# Nanobody substitutions against a Corynebacterium YPDG domain

A surface made largely of charged side chains, threonines, glycines and prolines poses a hard chemical problem. Its polar groups are already well served by water, and it offers little bulky hydrocarbon to bury, so a binder has to repay the cost of displacing that water. Such is the site considered here, on a YPDG domain-containing protein from Corynebacterium.

Target sequence, possibly a single domain of the protein: AAQNDEFEPEYGDGNGKPGEDVTVPAPTFKDKDGKETKAPEGTKFTPGEGAPEGVKVDKTTGEITVPVPEGAKPGDKITVPVDVTYPDGTKDTVDVTVTV

Starting binder, a nanobody of 118 residues: EVQLVESGGGLVQPGRSLTLSCAASGFTLIDDWMGWYRQAPGKQRELVAAIVGVNPYYADSVKGRFTISRDNAKNSIYLQMNSLRPEDTALYYCAAIDFDANRAKEYWGQGTQVTVSS

Nothing here is measured: all structures and changes in binding are computed predictions. Numbering runs sequentially along each chain and follows no antibody scheme. Target residues are labelled as such, and all others belong to the nanobody. Each variant is built on, and compared with, the best design so far, called the parent sequence.

## Glycine in place of Arg103

Predicted affinity increases sharply. Arg103, in CDR3, lies against target Gly48 and Glu49, whereas glycine only grazes target Thr46 and Pro47. Target Lys59 also changes partners, trading a salt bridge with Asp100 for a backbone hydrogen bond with Phe99. The gain may therefore come from letting the loop settle differently. Gly103 is carried forward.

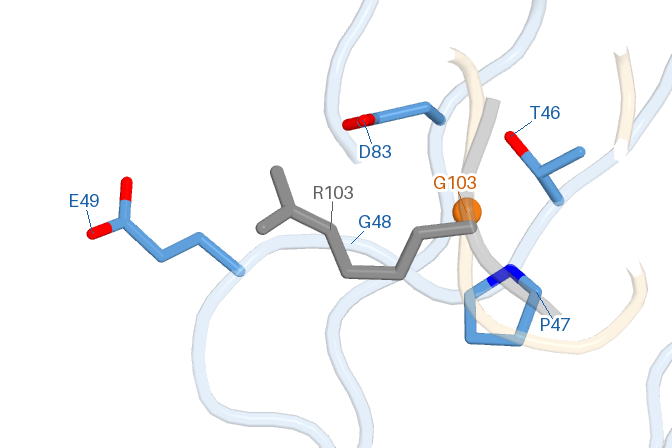
Glycine in place of Arg103 near target Thr46, Pro47, Gly48 and Glu49, with the old residue gray, the new one orange and the target's residues blue. Only one of the repeated predictions is pictured each time, with dashes for its possible hydrogen bonds; the description keeps to bonds found in a majority of the models.

## Leucine in place of Val52, aspartate in place of Tyr57, isoleucine in place of Ala101 and phenylalanine in place of Gly103

This variant brings a large decrease in predicted affinity and is set aside. In the parent sequence, CDR2 residues Val52 and Tyr57 rest on target Gly42 and Asp88 respectively, while the two CDR3 positions skim target Pro47. The variant cannot be placed reliably. Repulsion between Asp57 and target Asp88 is plausible, but so is crowding by the larger side chains.

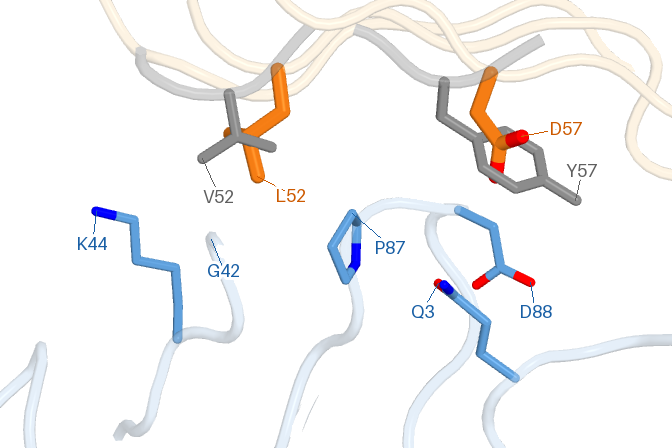
Leucine in place of Val52 and aspartate in place of Tyr57, near target Gly42, Lys44, Pro87 and Asp88.

## Tyrosine in place of Asp31 and Phe99, phenylalanine in place of Tyr57 and Asn102

Predicted affinity decreases steeply, so the parent sequence stands. Phe99 in CDR3 normally covers target Lys44, Thr46 and Thr85, and Tyr57 meets target Asp88, while Asp31 and Asn102 make only glancing contact. With no trustworthy model of the new complex, no single substitution can be blamed.

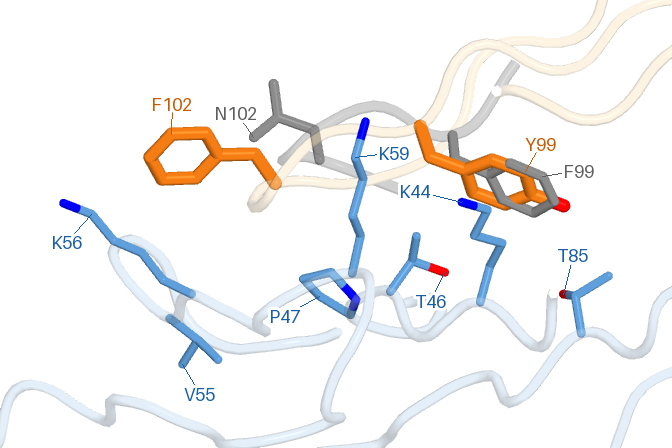
Tyrosine in place of Phe99 and phenylalanine in place of Asn102, near target Lys44, Thr46, Pro47 and Lys59.

## Asparagine in place of Asp32, tyrosine in place of Asn55 and histidine in place of Tyr57

Together these increase predicted affinity. In CDR2, Asn55 simply leans on target Glu41, but tyrosine hydrogen-bonds to it and also reaches target Gly42. His57 keeps the contact with target Asp88 and adds target Pro87, and Val52 picks up target Lys44 and Pro87. Position 32 in CDR1 has no stable contact before or after. Broader CDR2 packing is the likely explanation, though the substitutions are not separated. All three are kept.

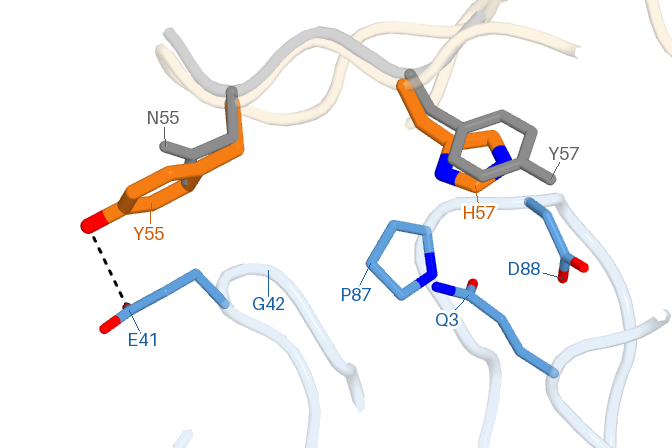
Histidine in place of Tyr57 and tyrosine in place of Asn55, near target Glu41, Gly42, Pro87 and Asp88.

## Phenylalanine in place of Asn102

Predicted affinity decreases, and asparagine stays. The ring only brushes target Pro47, as the amide does, and the Phe99 backbone hydrogen bond with target Lys59 disappears. In this version of CDR3, the added bulk seems to disturb the loop without earning any packing.

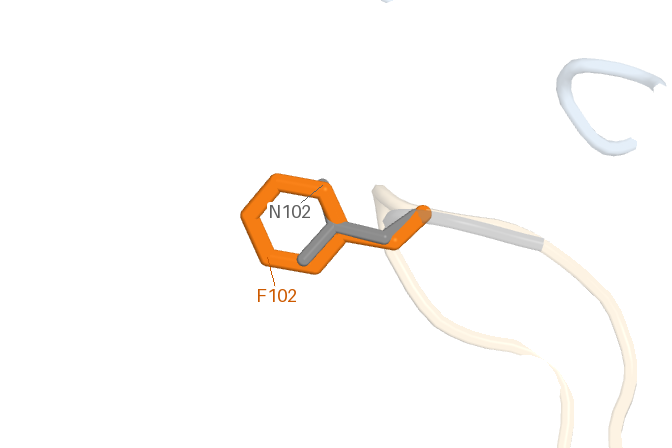
Phenylalanine in place of Asn102, with no target residue near enough to be drawn.

## Alanine in place of Gly103

The added methyl group decreases predicted affinity. Alanine makes faint contact with target Pro47, Gly48 and Glu49, while target Lys59 leaves its hydrogen bond with Phe99 and pairs again with Asp100. This reverses the earlier exchange, supporting the idea that position 103 influences how the loop sits. Glycine is retained.

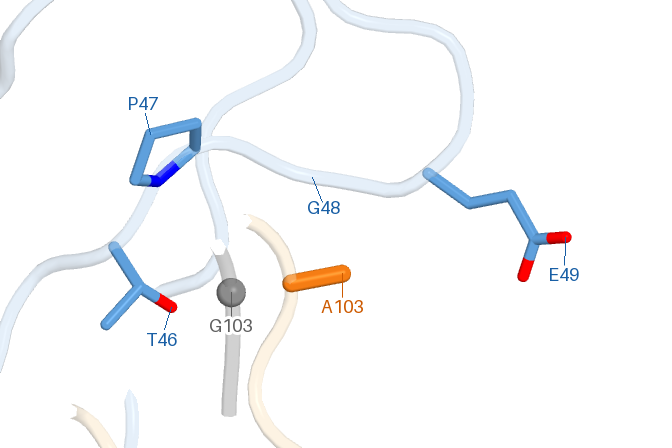
Alanine in place of Gly103, beside target Thr46, Pro47, Gly48 and Glu49.

## Lysine in place of Tyr55

The result is a decrease in predicted affinity, so tyrosine remains. Despite its complementary charge, lysine scarcely reaches target Glu41, and the ring's packing and hydrogen bond are gone. Val52 also loses target Lys44, and His57 loses target Pro87. A flat ring apparently seats CDR2 better than a flexible, well-solvated cation.

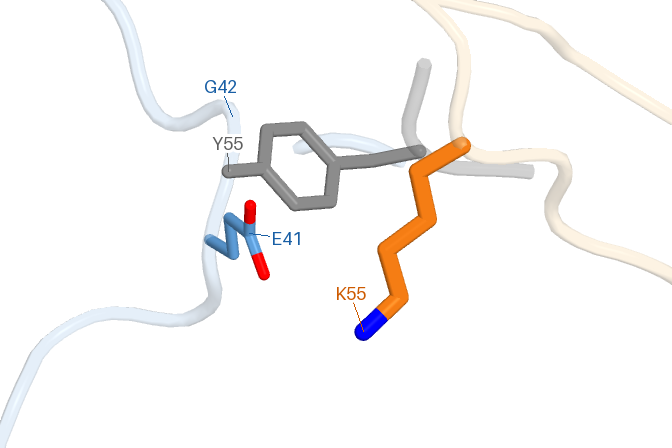
Lysine in place of Tyr55, beside target Glu41 and Gly42.

## Phenylalanine in place of Ala50, alanine in place of Tyr55 and aspartate in place of Phe99

Predicted affinity decreases greatly, and the variant is dropped. No dependable binding geometry emerges. Judging from the parent sequence, the substitutions remove the rings lying on target Glu41 and on target Lys44, Thr46 and Thr85, and add bulk where Ala50 in CDR2 just reaches target Pro87. Any of these could contribute.

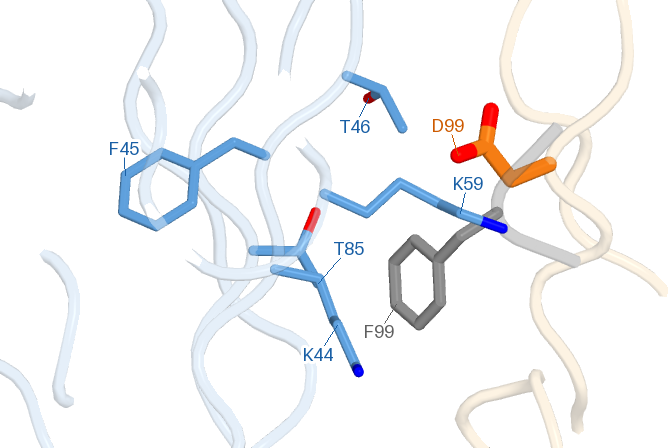
Aspartate in place of Phe99, laid onto the pose of the parent sequence, near target Lys44, Thr46, Lys59 and Thr85.

## Phenylalanine in place of Tyr55, tyrosine in place of Phe99 and asparagine in place of Asp100

A large decrease in predicted affinity follows, and none is kept. Each substitution is chemically modest: position 55 loses the hydroxyl that can bond to target Glu41, position 99 gains one, and position 100, on the fringe of target Thr46 and Pro47, loses its charge. The modelled complex is too uncertain to show which matters.

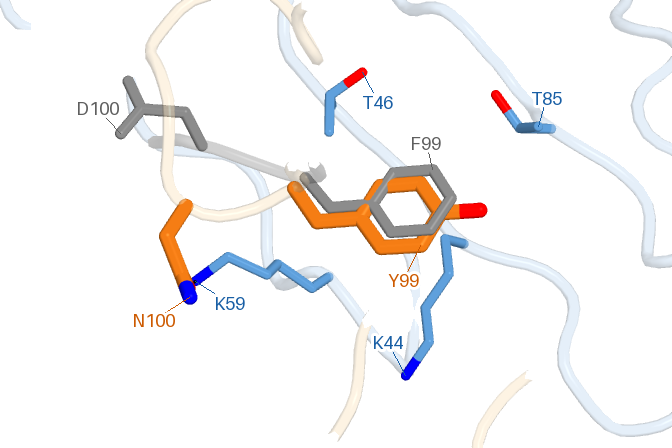
Tyrosine in place of Phe99 and asparagine in place of Asp100, near target Lys44, Thr46, Lys59 and Thr85.

## Tyrosine in place of Phe99

On its own, this substitution decreases predicted affinity severely and leaves no reliable placement. Phenylalanine fits among target Lys44, Thr46 and Thr85, whose methylene and methyl groups can form a nonpolar bed. A hydroxyl may find neither room nor a partner there. This could also suffice to explain both earlier variants containing Tyr99. Phe99 stays.

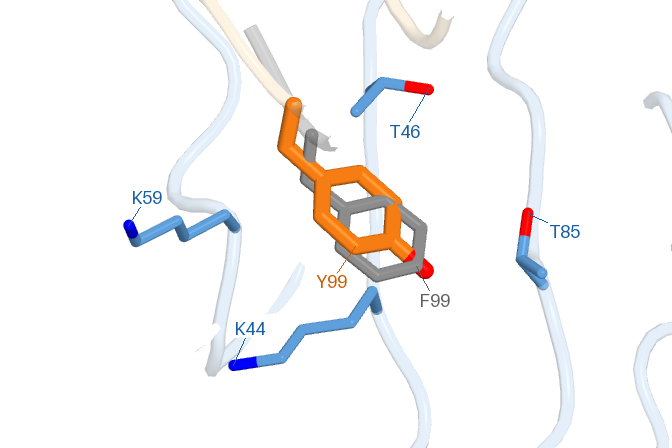
Tyrosine in place of Phe99, among target Lys44, Thr46, Lys59 and Thr85.

## Aspartate in place of Ile30, lysine in place of Ala101, phenylalanine in place of Asn102 and arginine in place of Gly103

Predicted affinity increases, and all four enter the parent sequence. Where contacts were marginal, Phe102 now lies on target Pro47 and Ala51. Arg103 runs along target Gly48 and Glu49, hydrogen-bonds to the backbone of target Pro47 and forms a salt bridge with target Asp83, despite the nearby positive charge of target Lys91. Asp30 and Lys101 make no lasting contact.

Phe102 and Arg103 are each disfavored in an earlier setting that lacks the other. They may support one another here, although the accompanying substitutions could also play a part.

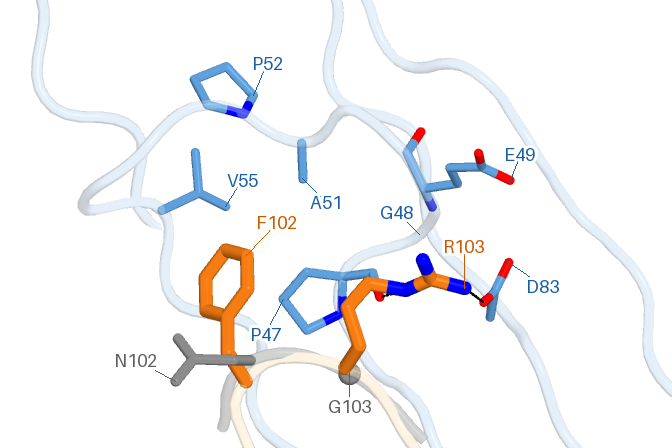
Arginine in place of Gly103 and phenylalanine in place of Asn102, near target Pro47, Glu49, Ala51 and Asp83.

## Glycine in place of Val52

Removing this side chain decreases predicted affinity sharply. Valine spans target Gly42, Lys44 and Pro87, while glycine hardly meets target Lys44. Trp33 gains target Asp88, but Tyr55, His57 and Phe99 each lose some packing. Valine seems to be a central wedge that helps seat both CDR2 and CDR3, and it is retained.

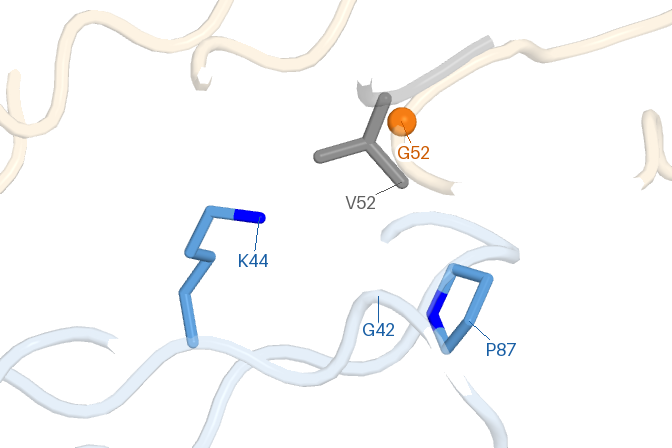
Glycine in place of Val52, facing target Gly42, Lys44 and Pro87.

## Proline in place of Phe102

Predicted affinity decreases by a wide margin, leaving the parent sequence unchanged. Packing against target Pro47 and Ala51 gives way to light contact. Arg103 loses its bonds to target Pro47 and Asp83 and pairs with target Glu49 instead. Losing the aromatic ring, or constraining the backbone, probably redirects the arginine.

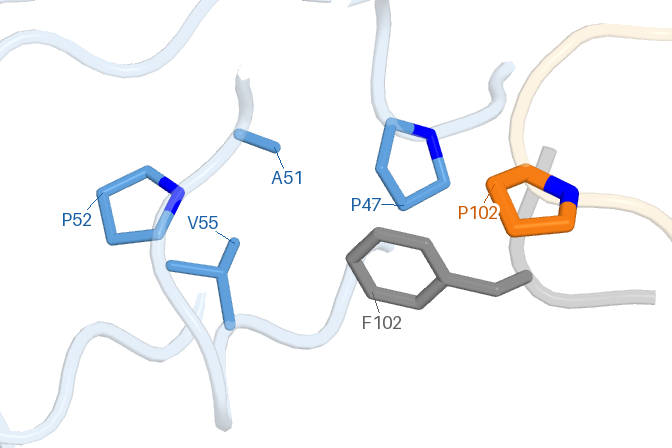
Proline in place of Phe102, near target Pro47, Ala51, Pro52 and Val55.

## Valine in place of Phe99 and Phe102, serine in place of Asp100

The decrease in predicted affinity is large, and the variant is discarded. Val99 retains only target Lys44, and Val102 only target Pro47. Ser100, like aspartate, just grazes target Lys59. Arg103 loses its hydrogen bond and salt bridge, and new packing by Trp33 and Ile97 does not compensate. Valine appears too short to stand in for the rings.

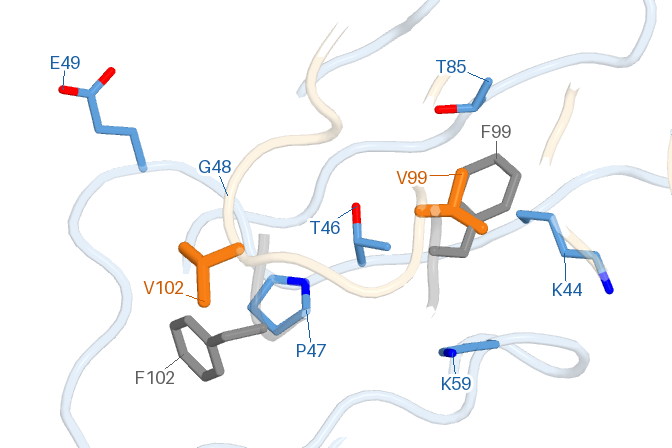
Valine in place of Phe99 and Phe102, near target Lys44, Thr46, Pro47 and Thr85.

## Aspartate in place of Asn32, asparagine in place of Tyr55 and Phe102

Restoring these starting residues strongly decreases predicted affinity, so they are not kept. Position 32 still lacks stable contact, and the asparagines only skim the regions around target Glu41 and Pro47. Val52 and His57 lose packing, and Arg103 loses its hydrogen bond to the target backbone. This again suggests that the rings help position their neighbors.

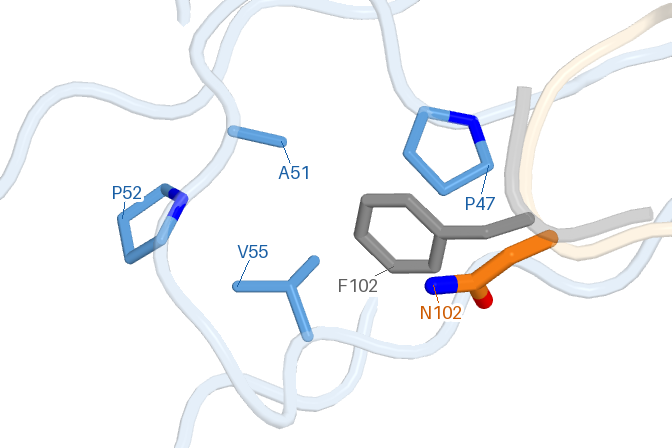
Asparagine in place of Phe102, near target Pro47, Ala51, Pro52 and Val55.

## Asparagine in place of Val52, arginine in place of His57, leucine in place of Phe99 and lysine in place of Arg103

Predicted affinity decreases heavily, and the parent sequence holds. The substitutions alter residues that engage target Lys44, Pro87 and Asp83, and no credible complex results. Leucine keeps hydrophobicity and lysine keeps charge, but both lack the flat groups they replace. Their effects cannot be separated from those in CDR2.

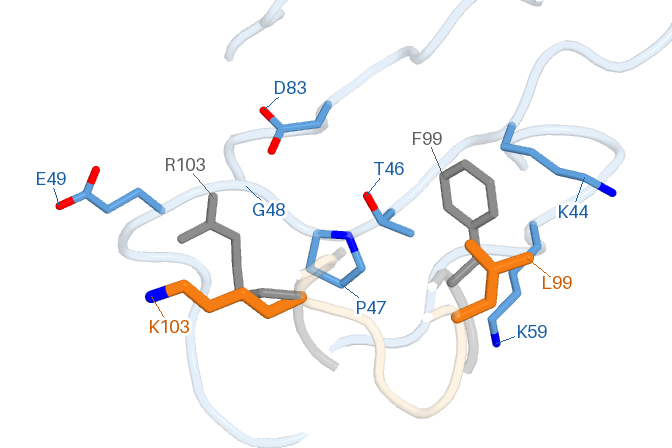
Lysine in place of Arg103 and leucine in place of Phe99, laid onto the pose of the parent sequence, near target Lys44, Thr46, Pro47 and Asp83.

## What the predictions favor at this site

The best design has far higher predicted affinity than the start, and its interface is modelled with confidence. It carries Asp30, Asn32, Tyr55, His57, Lys101 and Phe102, with position 103 returned to arginine.

Its sequence: EVQLVESGGGLVQPGRSLTLSCAASGFTLDDNWMGWYRQAPGKQRELVAAIVGVYPHYADSVKGRFTISRDNAKNSIYLQMNSLRPEDTALYYCAAIDFDKFRAKEYWGQGTQVTVSS

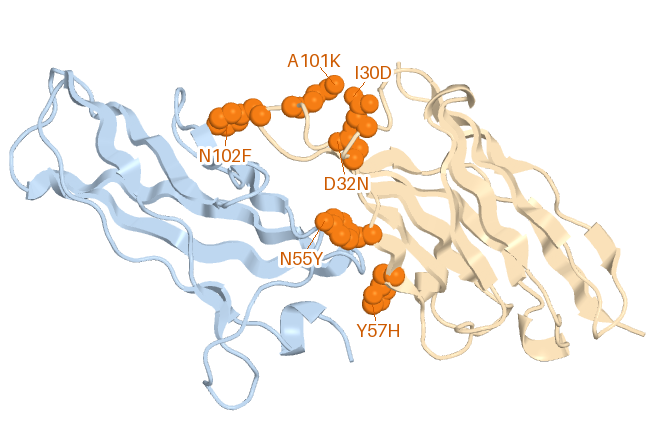
The whole final complex, with the target pale blue, the nanobody pale orange and side chains that differ from the start as orange spheres.

On this polar target, the predictions favor close packing against prolines, glycines and the carbon portions of polar side chains. In CDR3, that means phenylalanine at 99 over target Lys44, Thr46, Lys59 and Thr85. It also means Phe102 on target Pro47 and Ala51, accompanied by Arg103 reaching target Asp83. In CDR2, they favor a compact hydrophobic valine at 52 and tyrosine at 55, with His57 against target Pro87 and Asp88, though histidine is never tested alone.

Asp31 forms a salt bridge with target Lys44, Trp33 hydrogen-bonds to the backbone of target Pro87, and Leu47 and Ala104 rest on target Asp88 and Thr46 respectively. Their individual importance is untested.

The predictions disfavor a hydroxyl on the ring at 99, removal of the side chain at 52, lysine at 55, and proline at 102. Charge matching alone is a poor guide, and residues at 102 and 103 are best judged together.